The target was the N-acetyltransferase domain of human N-alpha-acetyltransferase 80.

Target sequence: LTLEPVHRRPELLDACADLINDQWPRSRTSRLHSLGQSSDAFPLCLMLLSPHPTLEAAPVVVGHARLSRVLNQPQSLLVETVVVARALRGRGFGRRLMEGLEVFARARGFRKLHLTTHDQVHFYTHLGYQLGEPVQGLVFTSRRLPAT

Starting minibinder sequence: SDDDELELLVEFLIGIKGNKRLFVELYKNKKGKYSLSLMVRDKDTGKEEELGVLKEPVSKEKFIKNMDKIKKIVEDQGFSFDLLKKAVKEVLQ

Structure prediction before any mutation:
């Protein structure tokens, strides 16, 4: 499994849009526009990629997350639109995705990941996320990531 | 045309209210003119609505002065305009 930004693999854009739309339907045009905003300067859309069983085939998009900057928290990112392929849920891919996001963010100097959830609290708590200071509602924050 | 094409420079989360995420999106065109959108995104549907903005691209100096026009909208949403303006100034340095 690998994590790659959607803007570095534009041939996978349609597959990524399909993955997200299976969970949260939008018009194709709206979804492709949103994914097209991805850049190294954020917002950034990351894909979790699995090798296709046939070595000659393109990798399979099995997960996604969007990373956005947070006002007045230069070392923080907001994680949104966390999706794992429906057929692969409950098999540890969600854990793999979040662990990969942490490595990705740490490599770029970020120290914290934030997200909100009301139905996946147990999952994120087991990954070491803690209830953060609320702005409105529940906000969960990763443990402080090492600077290096 | 190229003059109307806007590049997204940064998107900041500025606040969360229930399922709504409030973002500021800062744009620049090829002429070095800046504009800003205040966006609300629904966490569950991903639907976006534009609350209001400085949509006419203007020079950096005029843009920073024009930000005062959105102070009430930002503060009515319960967020600090002063912190937003500071963050935008830092991005534009």
């Amino acid at each position: 499994l690998t994590l790659e930004p959607v803007h570095r693999r534009p041939e996978l854009l349609d597959a990524c849009a399909d993955l997200i739309n299976d969970q949260w339907p939008r018009s194709r045009t709206s979804r492709l526009h949103s994914l097209g905003q991805s850049s190294d300067a954020f917002p950034l859309c990351l894909m979790l990629l699995s090798p296709h069983p046939t070595l000659e085939a393109a990798p399979v998009v099995v997960g996604h997350a969007r990373l956005s900057r947070v006002l007045n928290q230069p070392q923080s990112l907001l994680v949104e639109t966390v999706v794992v392929a429906r057929a692969l849920r409950g098999r540890g891919f969600g854990r793999r995705l979040m662990e990969g996001l942490e490595v990705f963010a740490r490599a770029r100097g970020f120290r914290k990941l934030h997200l909100t959830t009301h139905d996946q609290v147990h999952f994120y708590t087991h990954l070491g996320y803690q209830l953060g200071e609320p702005v409105q509602g529940l906000v969960f924050t990763s443990r402080r990531l090492p600077a290096t | 045309s190229d003059d109307d094409e806007l590049e997204l420079l940064v998107e900041f989360l500025i606040g969360i209210k229930g399922n709504k995420r409030l973002f500021v999106e800062l744009y620049k065109n090829k002429k070095g003119k800046y504009s800003l959108s205040l966006m609300v995104r629904d966490k569950d549907t991903g639907k976006e609505e534009e609350l209001g903005v400085l949509k006419e691209p203007v020079s950096k100096e005029k843009f920073i002065k024009n930000m005062d026009k959105i102070k009430k909208i930002v503060e009515d949403q319960g967020f600090s305009f002063d912190l937003l303006k500071k963050a935008v100034k830092e991005v534009l340095q």

All structures and binding outcomes described here were computed from models of the complex, and none was measured.

The D44K mutation in the binder was predicted to leave affinity for the target about unchanged. D44 lay in a loop and hydrogen-bonded to target W24 through its backbone, an interaction that need not depend on the side chain. The variant could not be placed reliably on the target, so the fate of that bond was unclear. The starting sequence remained the working design.

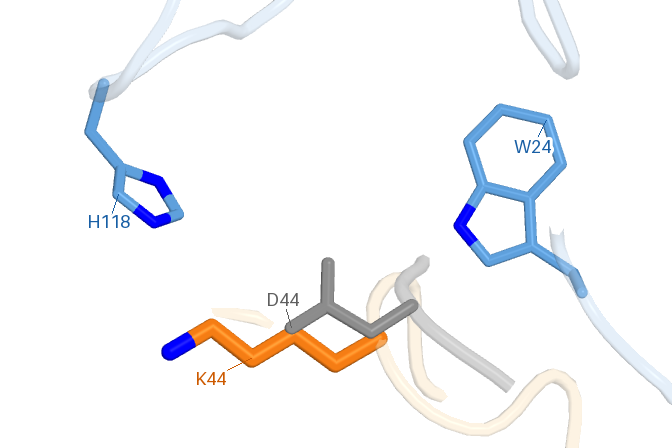
Binder mutation D44K with target W24 and H118, showing the old side chain in gray, the new one in orange and target residues in blue. Each close-up shows one of several predicted models, with close polar atoms joined by dashes; only those that persist from model to model count as bonds in the text.

Engineered into the working design, L13I and I14L loosened predicted binding. In the binder's first strand, L13 had made backbone-to-backbone hydrogen bonds with target R69 and L71 and packed against target V70 and L78, while I14 had rested on target L71. The variant had no well-defined binding mode. Both mutations conserved size and hydrophobicity, suggesting that side-chain branching mattered at one or both positions. Neither was kept.

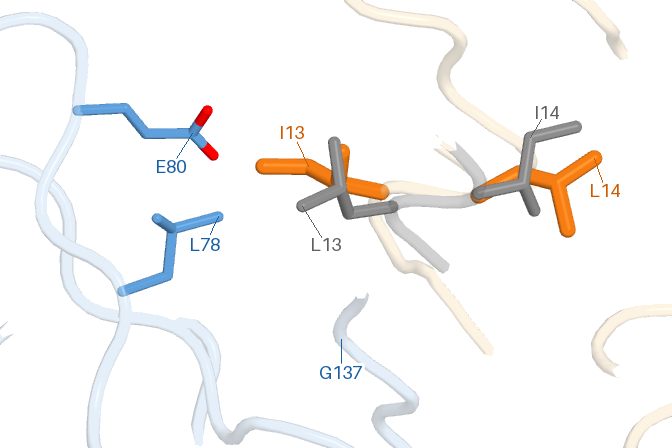
L13I and I14L with target L78, E80 and G137, the old binder overlaid on the new pose.

With R21Y in place, the binder was predicted to outbind the working design by a wide margin. R21, in the second strand, had hydrogen-bonded to target T116. Tyrosine kept a bond to that residue and added packing against target L78, E80 and T116. Its ring probably suited this partly nonpolar patch better than a flexible, charged side chain did. The variant became the working design.

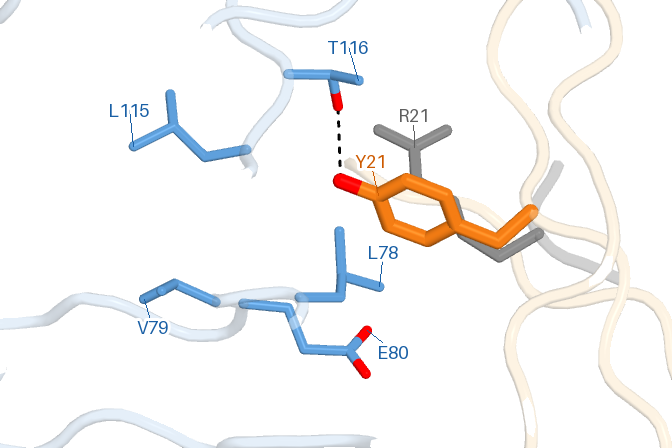
R21Y with target L78, V79, E80, L115 and T116.

Relative to the working design, predicted binding was worse for D44K with L51I. Binder K44 retained the backbone bond to target W24, and position 51, in the fourth strand, had no persistent target contact with either side chain. Elsewhere, binder N19 gained a hydrogen bond to target H118, but binder E11 lost its bond to target S68 and Y21 its packing against target T116. These losses may have outweighed the gain, and the pair was discarded.

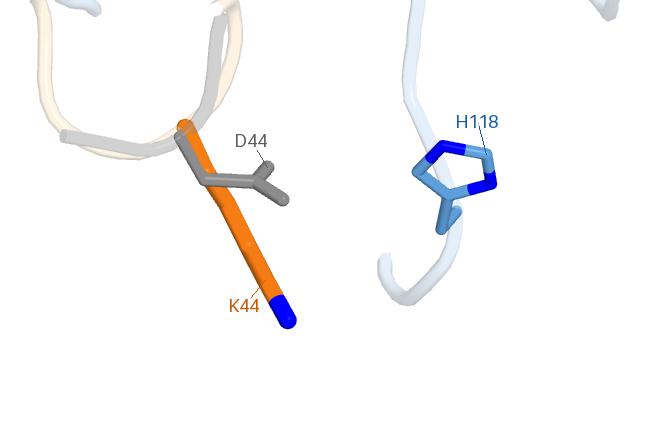
D44K with target H118.

With D44K and L83N, the binder was predicted to bind less tightly. K44 kept its backbone bond to target W24 and also lay against target H118. In the binder's second helix, L83 had packed against target N72, whereas the polar asparagine only grazed target L71 and N72. Among other shifts, binder L8 lost contact with target Q37 and binder E11 its bond to target S68. Reduced packing was a plausible cause, although L83N was not tested alone. The working design was retained.

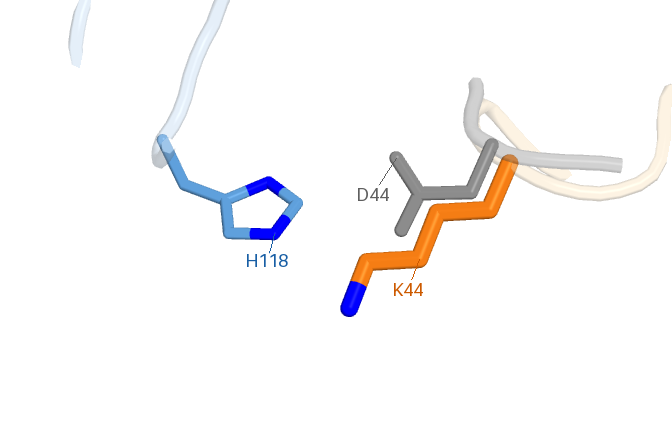
D44K, from the variant also carrying L83N, with target H118.

The binder carrying I14A and Y21T greatly underperformed the working design in predicted binding. I14 had covered target L71, and Y21 had engaged target L78, E80 and T116. Shortening both side chains presumably removed packing surface from two strands at once, and no dependable arrangement of the complex emerged. The two effects could not be separated, and both mutations were dropped.

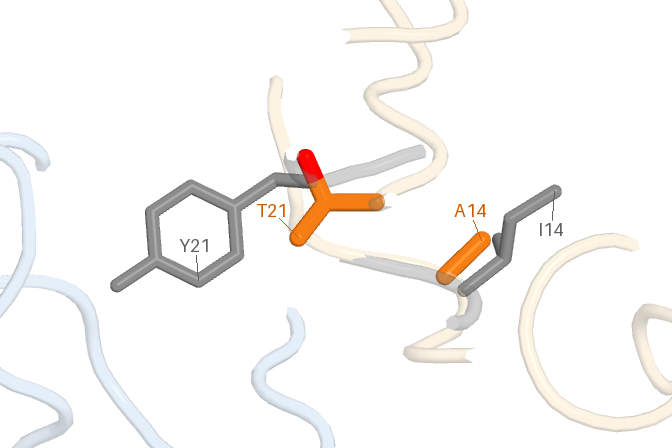
Y21T and I14A, the old binder overlaid on the new pose, with no target residue near enough to draw.

The L13E and L83N mutations severely compromised computed affinity. The model no longer settled on a position for the binder, whose L13 had lain against target V70 and L78, and L83 against target N72. Burying a carboxylate beside nonpolar side chains is costly, so L13E may have disrupted the backbone pairing with target R69 and L71. L83N could also have contributed, and neither was carried forward.

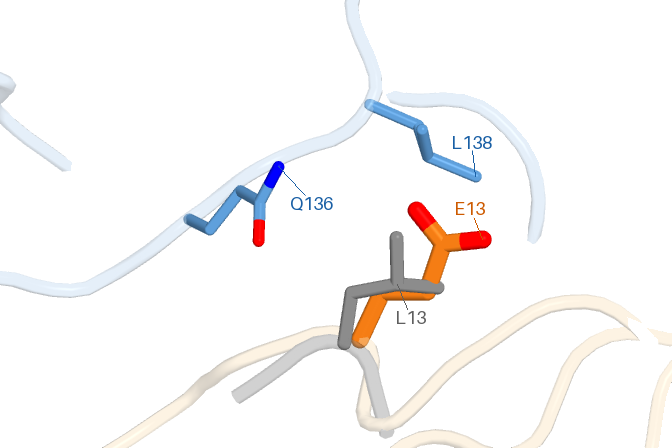
L13E with target Q136 and L138, the old binder overlaid on the new pose.

Introduced into the working design, Y21L roughly preserved modelled binding. Leucine packed against target E80 but lacked the tyrosine's contacts with target L78 and T116. Binder I16 gained packing against target V139 and binder D44 a hydrogen bond to target H118, which may have compensated. Together with R21Y, this suggested that hydrophobic bulk mattered more at position 21 than a hydrogen bond did. Y21 was retained.

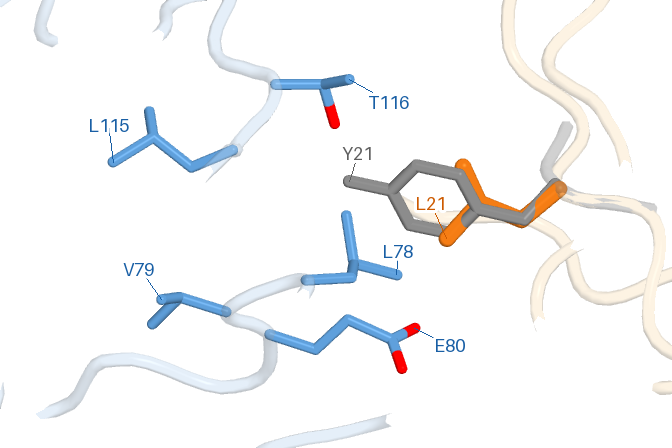
Y21L with target L78, V79, E80, L115 and T116.

With E7K and D44K in place, the binder was predicted to outbind the working design. Position 7, in the first strand, had no stable target contact before or after, and position 44 kept the same backbone bond to target W24, so the contacts did not explain the gain. Two acid-to-lysine replacements could have altered longer-range electrostatics. D44K had not helped in earlier variants, but E7K was never tested alone. Both entered the working design.

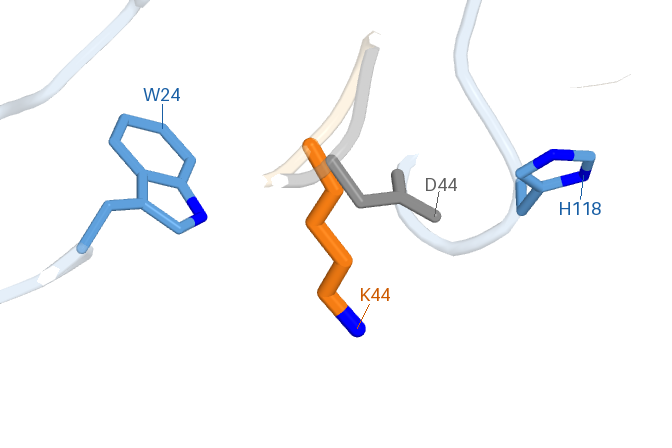
D44K with target W24 and H118.

Compared with the new working design, a variant with D3E and V91E was about equivalent in predicted binding. Position 3, in a loop near the binder's N terminus, did not engage the target in either form. In the second helix, V91 had made no lasting contact, whereas E91 formed a salt bridge with target R69. Binder V10 also gained packing against that arginine, and binder L13 and I16 against target F140. The added contacts brought no evident benefit, and the variant was set aside.

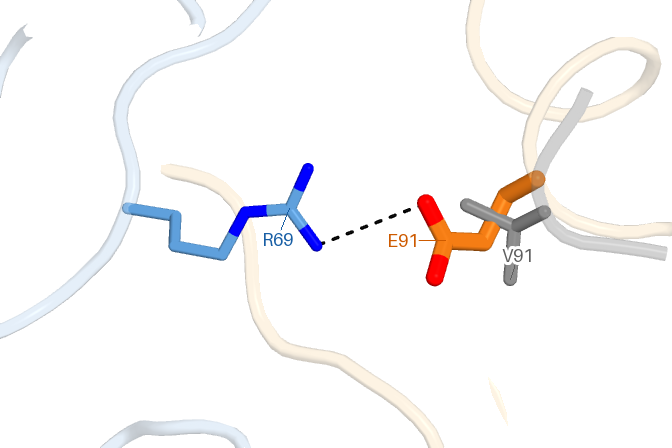
V91E with target R69.

With K17S, the binder was expected to hold the target less tightly. K17, in the first strand, had no consistent target contact. S17 made a backbone hydrogen bond to target Q136, binder G18 paired with the backbone of the same residue, and binder K44 gained a bond to target H118. These gains did not account for the decline, and showed that extra hydrogen bonds need not improve a design. K17 was kept.

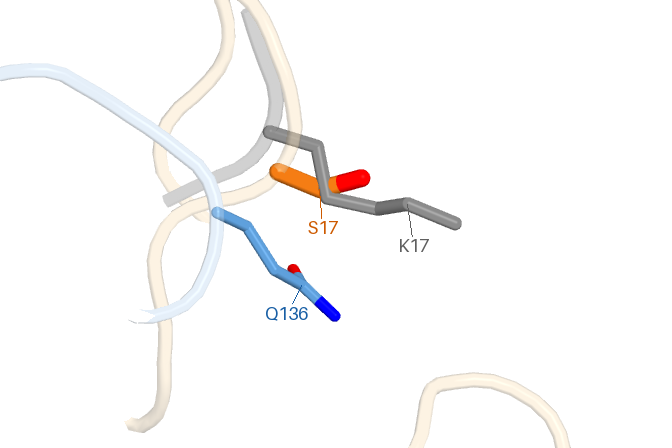
K17S with target Q136.

The binder carrying D3E and L51I roughly matched the working design in computed binding. Neither position made sustained contact with the target before or after these conservative mutations, which probably explained the tolerance. Binder I16 gained a backbone bond to target Q136 and binder T45 packing against target W24, while binder F12 lost contact with target L71. The working design was unchanged.

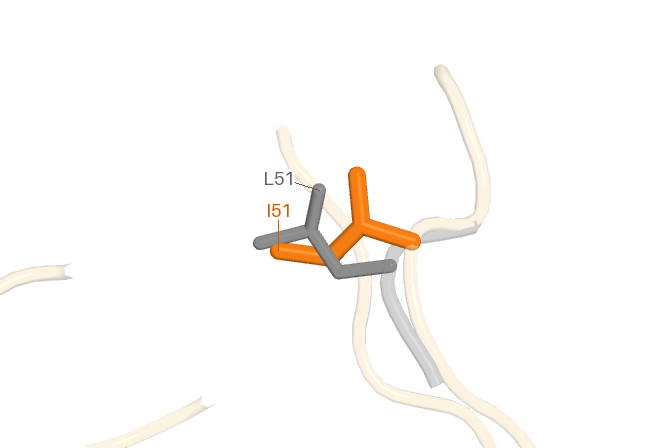
L51I, with no target residue close enough to be drawn.

The K43H mutation left predicted affinity much as it was. In the binder's loop, K43 had packed against target T116. Histidine maintained that contact and added both packing and a hydrogen bond with target H118. Other contacts were gained, including those of binder L13 and I16 with target F140, but binder E11 lost its bond to target S68. The changes may have offset one another, and K43 was retained.

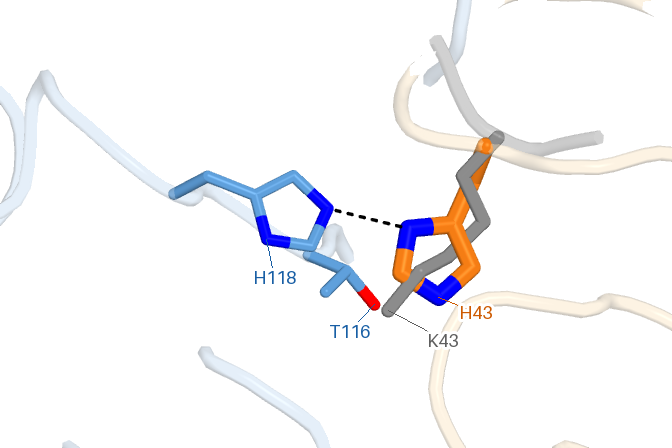
K43H with target T116 and H118.

Built into the working design, F12M and T45Q greatly weakened modelled binding. F12, in the first strand, had packed against target R69 and L71, whereas loop residue T45 had only brushed target W24, R26 and R31. The variant's placement on the target was uncertain. Loss of the flat aromatic surface beside the paired backbone seemed the likelier cause, but T45Q could not be excluded. Both were rejected.

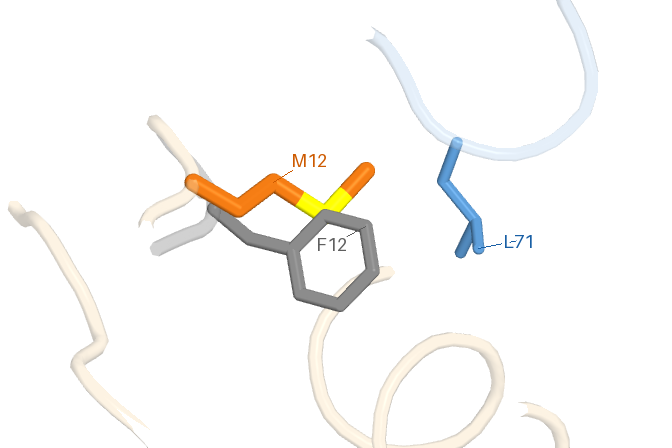
F12M with target L71, the old binder overlaid on the new pose.

With K17S and K44D in place, the binder was predicted to underperform the working design. S17 made no regular target contact this time, and the restored D44 only skimmed target W24, to which K44 had hydrogen-bonded. Binder K43 lost its packing against target T116 and binder E11 its bond to target S68, despite new first-strand packing against target L138 and F140. Because K17S had been unfavorable alone, the decline could not be assigned to the loop. Neither mutation was adopted.

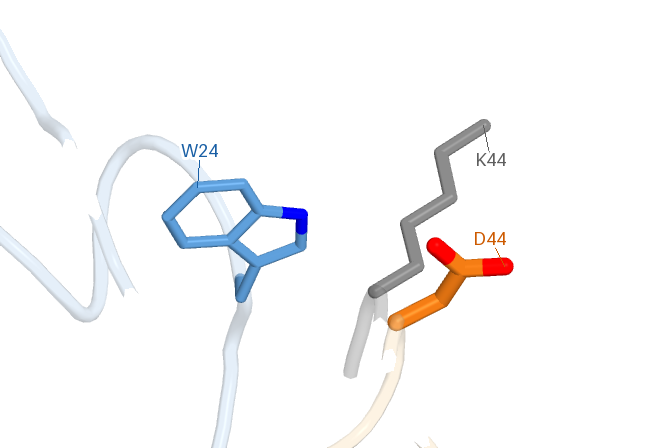
K44D with target W24.

Against the working design, predicted binding was better for V40S with V91E. Position 40, in the third strand, had no persistent target contact as valine or serine. E91 again formed a salt bridge with target R69, and binder F79 gained packing against target Q136. The same bridge had brought no gain alongside D3E, so V40S may have contributed indirectly, although neither mutation was isolated. This variant became the working design.

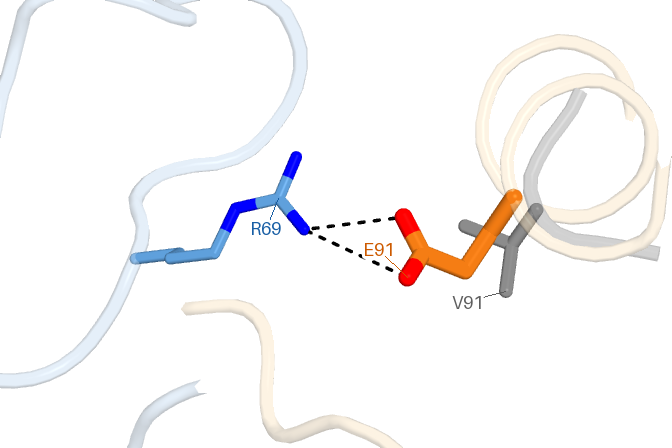
V91E, from the variant also carrying V40S, with target R69.

With K44I and E91N, the binder was predicted to bind about as tightly as before. I44 preserved the backbone bond to target W24 and added packing against target H118, while N91 replaced the salt bridge to target R69 with a hydrogen bond. Binder G46 gained a backbone bond to target R26, whereas binder E11 lost its bond to target S68 and F79 its contact with target Q136. Charge at positions 44 and 91 thus seemed dispensable, at least in this combination. The mutations were not carried forward.

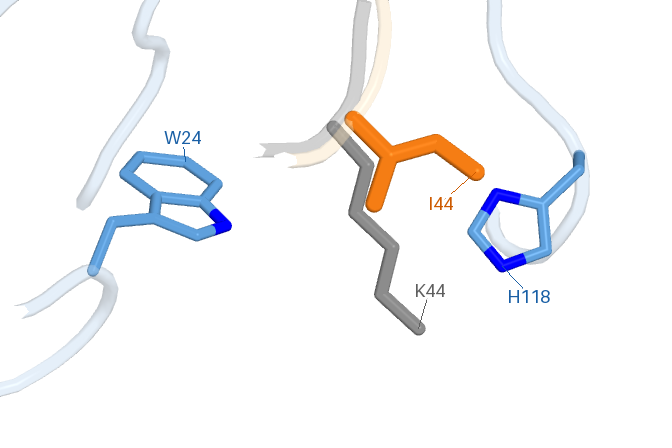
K44I with target W24 and H118.

The best design overall was the variant that added V40S and V91E to R21Y, E7K and D44K. Its predicted binding was far better than that of the starting design, and its interface was modelled with confidence.

Final sequence: SDDDELKLLVEFLIGIKGNKYLFVELYKNKKGKYSLSLMSRDKKTGKEEELGVLKEPVSKEKFIKNMDKIKKIVEDQGFSFDLLKKAVKEELQ

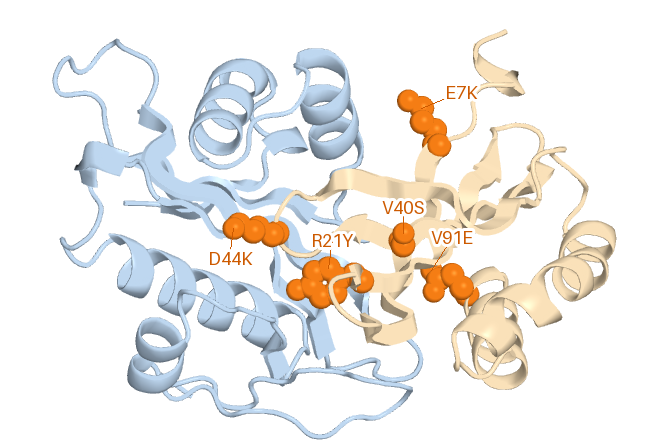
The whole final complex, with the target in pale blue, the binder in pale orange and side chains that differ from the start as orange spheres.

Overall, the predictions favored a binder whose first strand paired with the backbone of target R69 and L71, with aromatic F12 and aliphatic L13 and I14 covering target R69, V70, L71 and L78. Around this core, binder L8 packed against target Q37 and P43, F23 against target L78, and L84 and A87 against target L71. Binder E11 and R41 formed salt bridges with target R66 and E80, respectively. None of these surrounding positions was varied. The clearest preference was for a bulky, largely hydrophobic side chain at binder position 21, where tyrosine met target L78, E80 and T116 and leucine served about as well.

The periphery was more permissive. Binder position 44 bonded to target W24 through its backbone and accepted varied side chains, while position 91 reached target R69 with either an acid or a neutral amide. K7 and S40 belonged to favorable pairs despite lacking direct contacts. The predictions disfavored K17S, both variants containing L83N, the joint shortening of I14 and Y21, and every variant that altered binder positions 12 to 14, even conservatively.